The target is a virion structural protein from an unclassified Machinavirus.

Target sequence: METNEVLASVTAERDDLDAKLIALSDYRNGSDFNALPEKQQALLLMQLNAMTLYLDVLNMRIDEMEPEAAPPEE

Starting minibinder sequence: SILEAFIGLLKFRAKFYKANGDDKEIVRKIEEAVKRAEKAAAEIEESGLSDEEKEKKRIEAVIKSNSEVVDLLMELIKIKQAKRANQ

In silico complex, binder last:
């Protein structure tokens, strides 16, 4: 499998996760969050925490795979 | 417990950022959050409360501490995304 195909797949995964993270963060900032049972509030906050870590790792994978992570050798 | 899982997650986050050369400020803030969470866990364990009351306190501690940490982490993500977009 070509490295370019893997990079495209990971980038798409990162973009999808980012959209879901923003949506969940918006939910957490809205009034519906405060109506949840406290344990569900705690778990949602842990989910947000875990999703930020996942996003960090995907971005690092993308950075390692992109050919322009460093300046040209010229 | 959920509080122990939270503490473990934060400890991993701190090690992760250290290993990848991230900003010392984020590492410091996470390590301070770990210390606060560990103190809360110890105080709950040493209390004379029932197991049910202790678990309620653990949930409250997670909500309080993780709300602040999540806000920090979301801001960091936005900063990193802006840097990537401005190549």
């Amino acid at each position: 499998m070509e490295t370019n195909e893997v990079l495209a797949s990971v980038t798409a995964e990162r973009d999808d996760l980012d959209a879901k993270l923003i949506a969940l963060s918006d939910y957490r900032n809205g009034s519906d969050f405060n109506a949840l049972p406290e344990k569900q509030q705690a778990l949602l906050l842990m989910q947000l925490n875990a999703m930020t870590l996942y996003l960090d790792v995907l971005n690092m994978r993308i950075d390692e795979m992109e050919p322009e992570a460093a300046p040209p050798e010229e | 417990s959920i509080l122990e899982a939270f503490i473990g997650l934060l400890k991993f986050r701190a090690k992760f950022y250290k290993a990848n050369g991230d900003d010392k400020e984020i590492v410091r803030k996470i390590e301070e959050a770990v210390k606060r969470a560990e103190k809360a866990a110890a105080e709950i364990e040493e209390s004379g409360l029932s197991d049910e009351e202790k678990e309620k306190k653990r949930i409250e501690a997670v909500i309080k501490s993780n709300s602040e940490v999540v806000d920090l982490l979301m801001e960091l993500i936005k900063i990193k995304q802006a840097k990537r977009a401005n190549q």

All structures and outcomes here are predicted by a model, and none has been checked by experiment.

## Trial 1: R84N

We begin in the binder's third helix with R84N, and computed binding goes down. Arg84 forms a salt bridge with the target's Asp63, although it also lies near the target's positively charged Arg14. The shorter, neutral asparagine makes no lasting contact, suggesting that the bridge is worth more than the repulsion costs. The starting design remains the incumbent, our best so far.

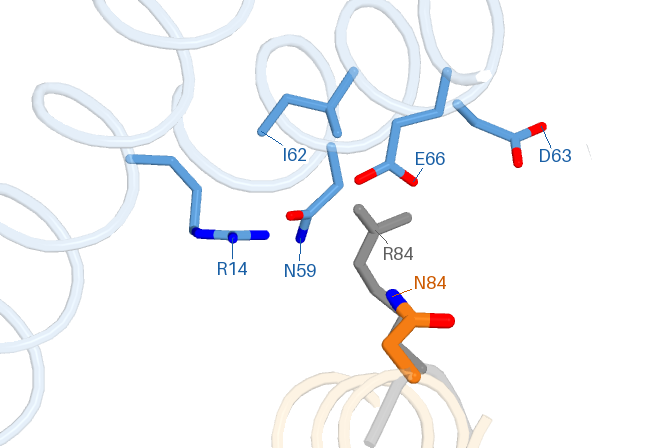
R84N, with the old side chain in gray, the new in orange, and target residues including Arg14 and Asp63 in blue. These views use one predicted model apiece and draw its polar contacts as dashes; the text counts only contacts that most of the models share.

## Trial 2: I77R

On the same helix, I77R is expected to help. Isoleucine rests against the target's Thr52 and Leu55. Arginine keeps the Leu55 contact, reaches Ile22 and pairs with Asp18, so it probably benefits from combining a long nonpolar stem with a positive tip. We carry Arg77 forward.

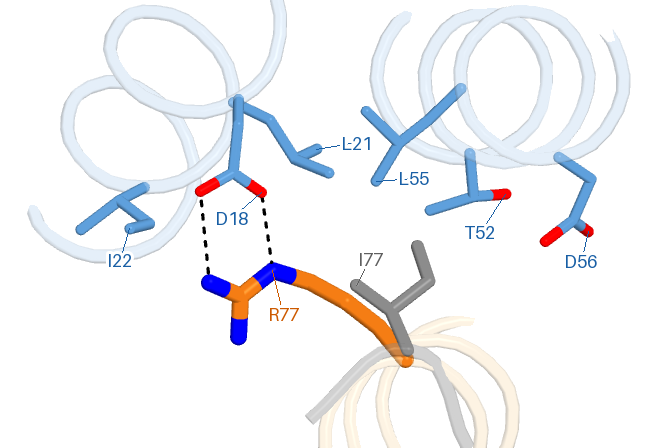
I77R with target residues Asp18, Ile22, Thr52 and Leu55.

## Trial 3: V70A

With V70A, midway along the third helix, computed binding falls. Valine fits against the target's Leu45 and Leu48, while alanine only grazes them and Arg28. Removing two methyl groups likely leaves this hydrophobic patch poorly covered, and Val70 stays.

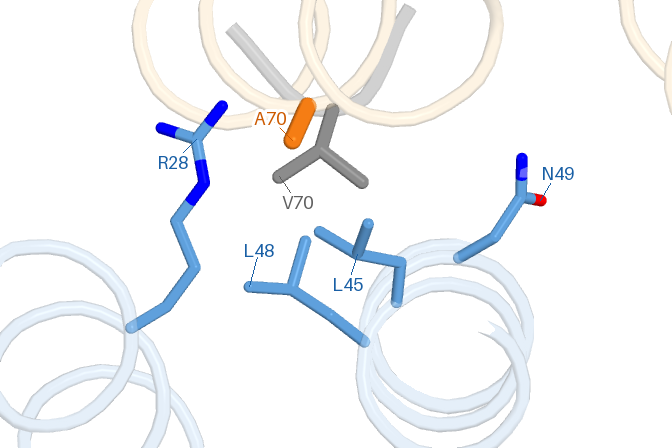
V70A beside the target's Arg28, Leu45, Leu48 and Asn49.

## Trial 4: R84H

Back at binder position 84, R84H is expected to hurt. Histidine still touches the target's Asn59, but offers Asp63 a hydrogen bond in place of a salt bridge. Both replacements tried here point to the value of a long, positively charged side chain, so we keep arginine.

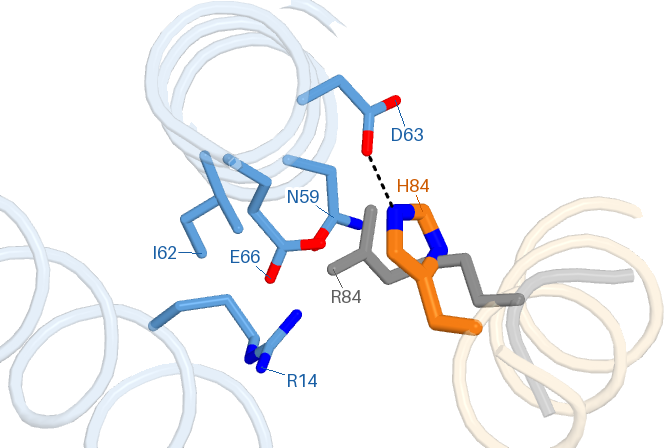
R84H among target residues including Arg14, Asn59 and Asp63.

## Trial 5: K80R

One turn away, K80R leaves computed binding about level. Lysine and arginine each form a salt bridge with the target's Asp56, and either positive group appears to serve. The incumbent retains Lys80.

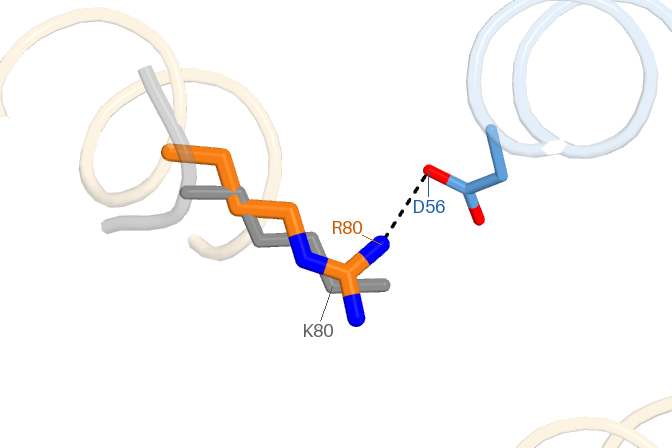
K80R and the target's Asp56.

## Trial 6: R77E

Now R77E reverses a charge on the third helix, and computed binding drops sharply. Glutamate still touches the target's Leu55, but loses Ile22 and places a negative charge beside Asp18. Turning attraction into repulsion is the likely main cost. Arg77 stays.

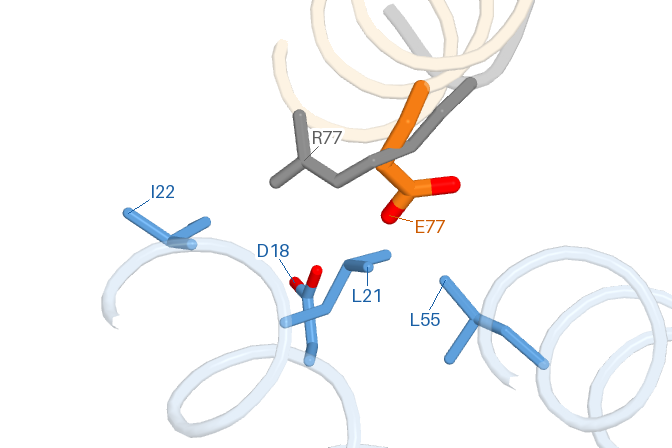
R77E with the target's Asp18, Leu21, Ile22 and Leu55.

## Trial 7: I63F

Earlier in that helix, I63F is expected to hurt. Isoleucine nestles among the target's Glu38, Gln41, Ala42 and Leu45. Phenylalanine reaches Phe33 but gives up Glu38 and Ala42, and the binder's Arg13 loses a hydrogen bond to the target's Asn49. The site seems to suit the compact, branched isoleucine, which we keep.

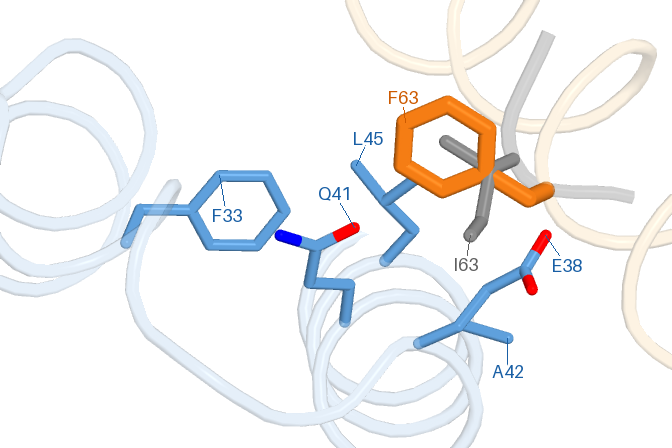
I63F amid target residues Phe33, Glu38, Gln41, Ala42 and Leu45.

## Trial 8: E60H

The third-helix substitution E60H makes little difference to computed binding. Glu60 sits near a like charge, the target's Glu38, whereas histidine touches that residue and hydrogen-bonds to it. The exchange looks favorable, but perhaps water already screens the repulsion. The incumbent stands.

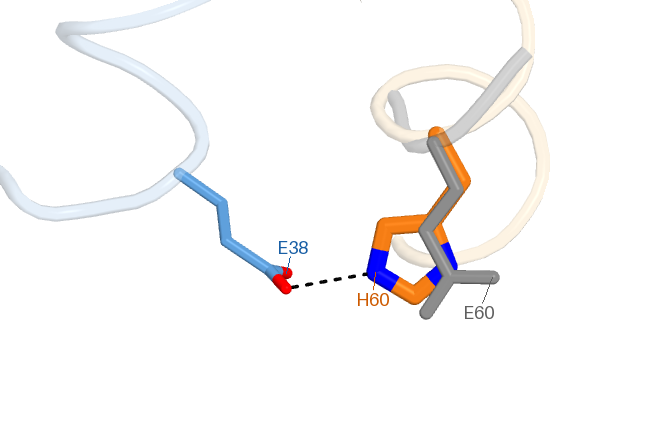
E60H next to the target's Glu38.

## Trial 9: R13I

We move to the first helix with R13I, and computed binding goes up. Arginine hydrogen-bonds to the target's Asn49 and Thr52, lies against Leu53 and forms a salt bridge with Asp56. Isoleucine merely brushes Asn49. Other contacts shift too: some disappear, while the binder's Val69 and the backbone of its Val70 now engage the target's Asn49.

The contacts alone don't explain the gain. Possibly arginine's bonds fail to repay the cost of stripping water from its charge, or its bulk crowds the helices. Ile13 joins Arg77 in the incumbent.

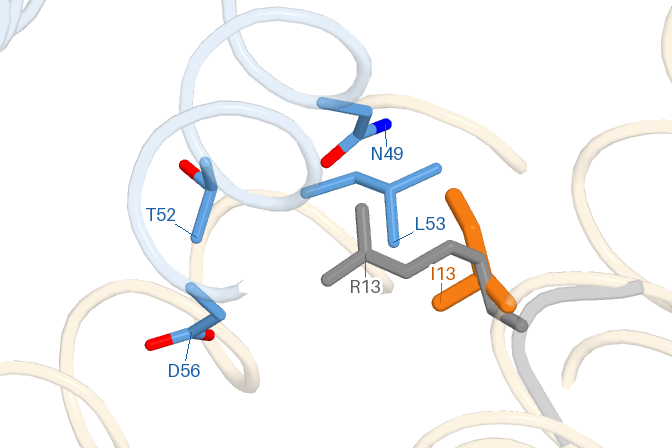
R13I with target residues Asn49, Thr52, Leu53 and Asp56.

## Trial 10: F6S

Also in the first helix, F6S sends computed binding up by a large margin. Both side chains touch the target's Met46. With serine, the binder's Ile2 regains Met46 and its Ile13 settles against the target's Asn49, although several third-helix contacts are lost. One reading is that the bulky ring keeps the first helix from seating well. We carry Ser6 forward.

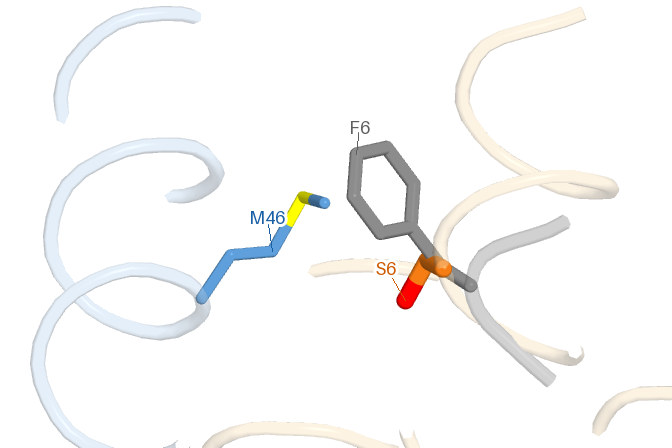
F6S beside the target's Met46.

## Trial 11: I2Y

Near the start of the first helix, I2Y is expected to be roughly neutral. Tyrosine meets the same target residues as isoleucine, Leu43 and Met46, and its ring and hydroxyl find no new partner. Ile2 remains.

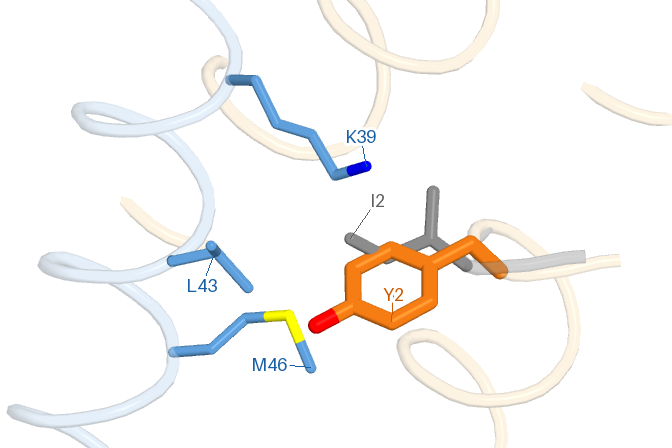
I2Y with the target's Lys39, Leu43 and Met46.

## Trial 12: I13T

Returning to binder position 13, I13T lowers computed binding. Threonine leans on the target's Leu53 instead of Asn49. That asparagine gains a contact with the binder's Leu73, but loses Val69 and its hydrogen bonds to the binder's backbone at positions 66 and 70. Isoleucine may support this arrangement better than either polar residue seen here, and it stays.

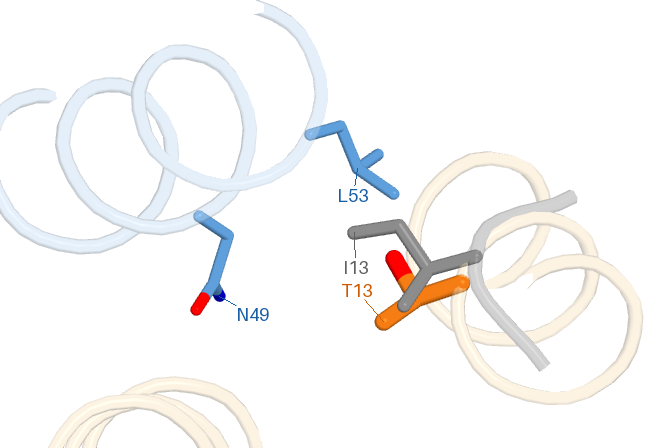
I13T with target residues Asn49 and Leu53.

## Trial 13: N66S

Computed binding holds about steady with N66S, in the third helix. Serine preserves the contact with the target's Leu45 and the backbone hydrogen bond to Asn49. It gives up Met46 and the side-chain bond to Asn49, which therefore look dispensable. The incumbent keeps Asn66.

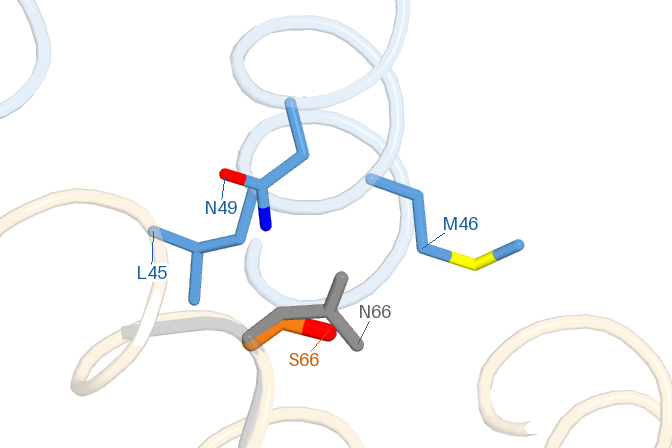
N66S alongside the target's Leu45, Met46 and Asn49.

## Trial 14: I59A

Two turns earlier, I59A is expected neither to help nor to hurt appreciably. Isoleucine lies against the target's Glu38 and Lys39, while alanine only skims Glu38 and Ala42. Packing against these flexible, charged residues apparently matters less than covering leucines, as the binder's Val70 does. The substitution is not kept.

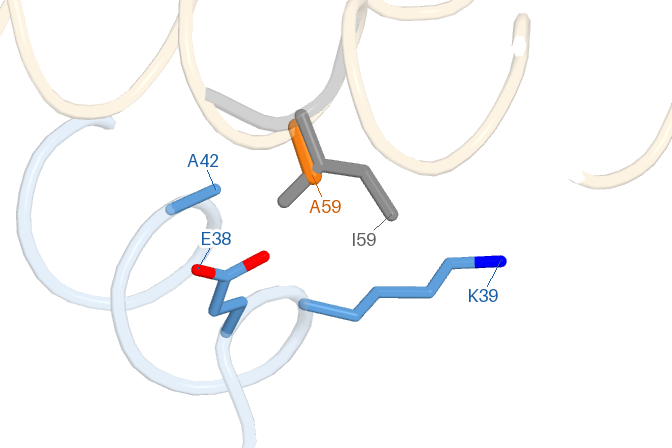
I59A near target residues Glu38, Lys39 and Ala42.

## Trial 15: S67D

With S67D, in the middle of the third helix, computed binding scarcely moves. Serine hydrogen-bonds to the target's Arg28 and touches Leu45; aspartate forms a salt bridge with Arg28 but loses Leu45. The binder's Asp71 already pairs with that arginine, so a second acid may add little. Ser67 remains.

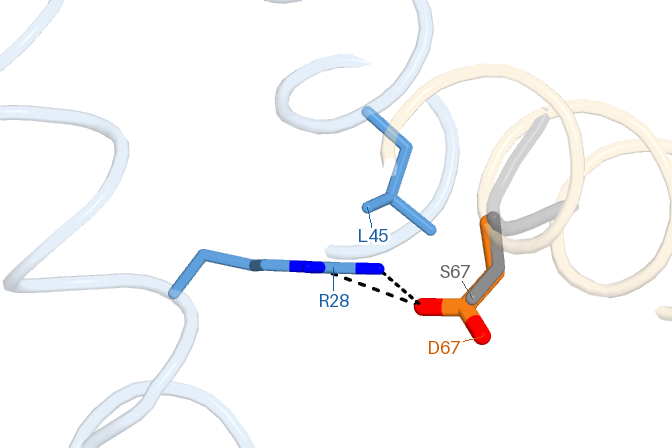
S67D with the target's Arg28 and Leu45.

## Trial 16: L10R

In the first helix, L10R is expected to hurt badly. Both residues make only glancing contact with the target's Asn49, so direct contacts don't account for it. Elsewhere, among other shifts, the binder's Val69 and the backbone of its Asn66 lose their hold on Asn49. A long, charged side chain may disturb how the binder's own helices fit together. We keep Leu10.

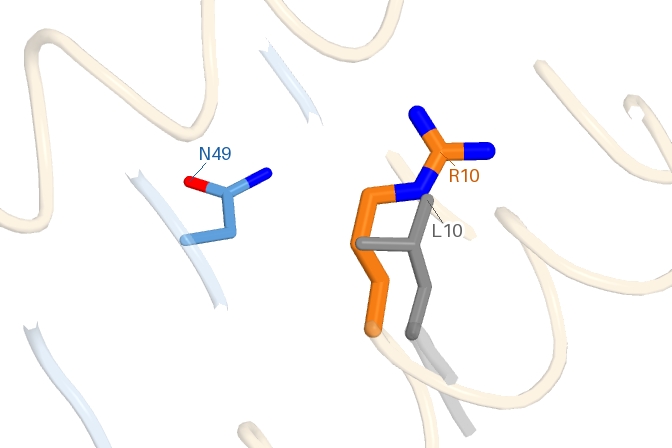
L10R and the target's Asn49.

## Trial 17: N66F

Back in the third helix, N66F takes computed binding down steeply. Phenylalanine touches the target's Leu45, Met46 and Asn49 and keeps the backbone hydrogen bond. It loses the side-chain bond to Asn49, but so does serine, without penalty. Crowding is the likelier cause, especially as the binder's Ser6 parts from the target's Met46. Asn66 stays.

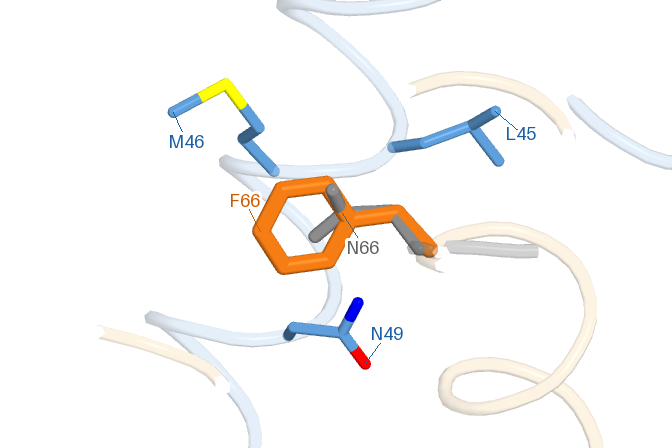
N66F among target residues Leu45, Met46 and Asn49.

## What the predictions favor

The best design overall carries I77R, R13I and F6S, and its computed binding is far above that of the start.

Final sequence: SILEASIGLLKFIAKFYKANGDDKEIVRKIEEAVKRAEKAAAEIEESGLSDEEKEKKRIEAVIKSNSEVVDLLMELRKIKQAKRANQ

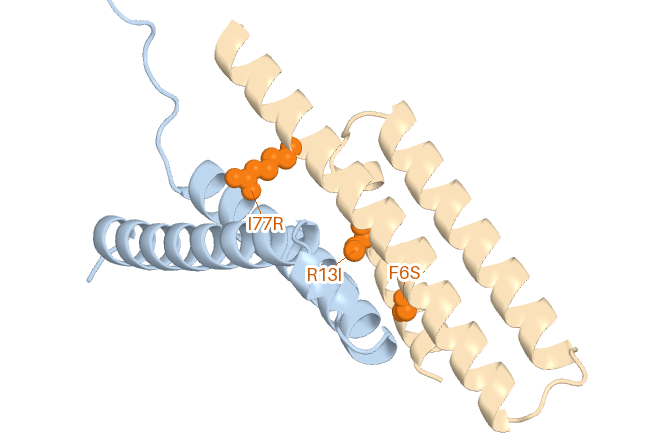
The final complex, with the target in pale blue, the binder in pale orange and side chains that differ from the start as orange spheres.

On the binder's third helix, the predictions favor branched hydrophobic residues: Ile63 against the target's Ala42 and Leu45, and Val70 against its Leu48. Farther along they favor positive charge, with Arg77 facing the target's Asp18. Arg84 also outranks its replacements, although its bridge to the target's Asp63 is not a steady feature of the final model.

On the first helix, they favor a small residue at position 6, opposite the target's Met46, and nonpolar Leu10 and Ile13 near its Asn49. The binder's Phe12 and Phe16 cover the target's Leu53, though no trial varies them.

The things to avoid in the binder are aromatic bulk at 6, 63 or 66, an acid at 77, arginine at 10 or 13, threonine at 13 and alanine at 70. An extra hydrogen bond or salt bridge does not by itself raise predicted binding, and around the target's Met46 and Asn49, fit appears to matter more.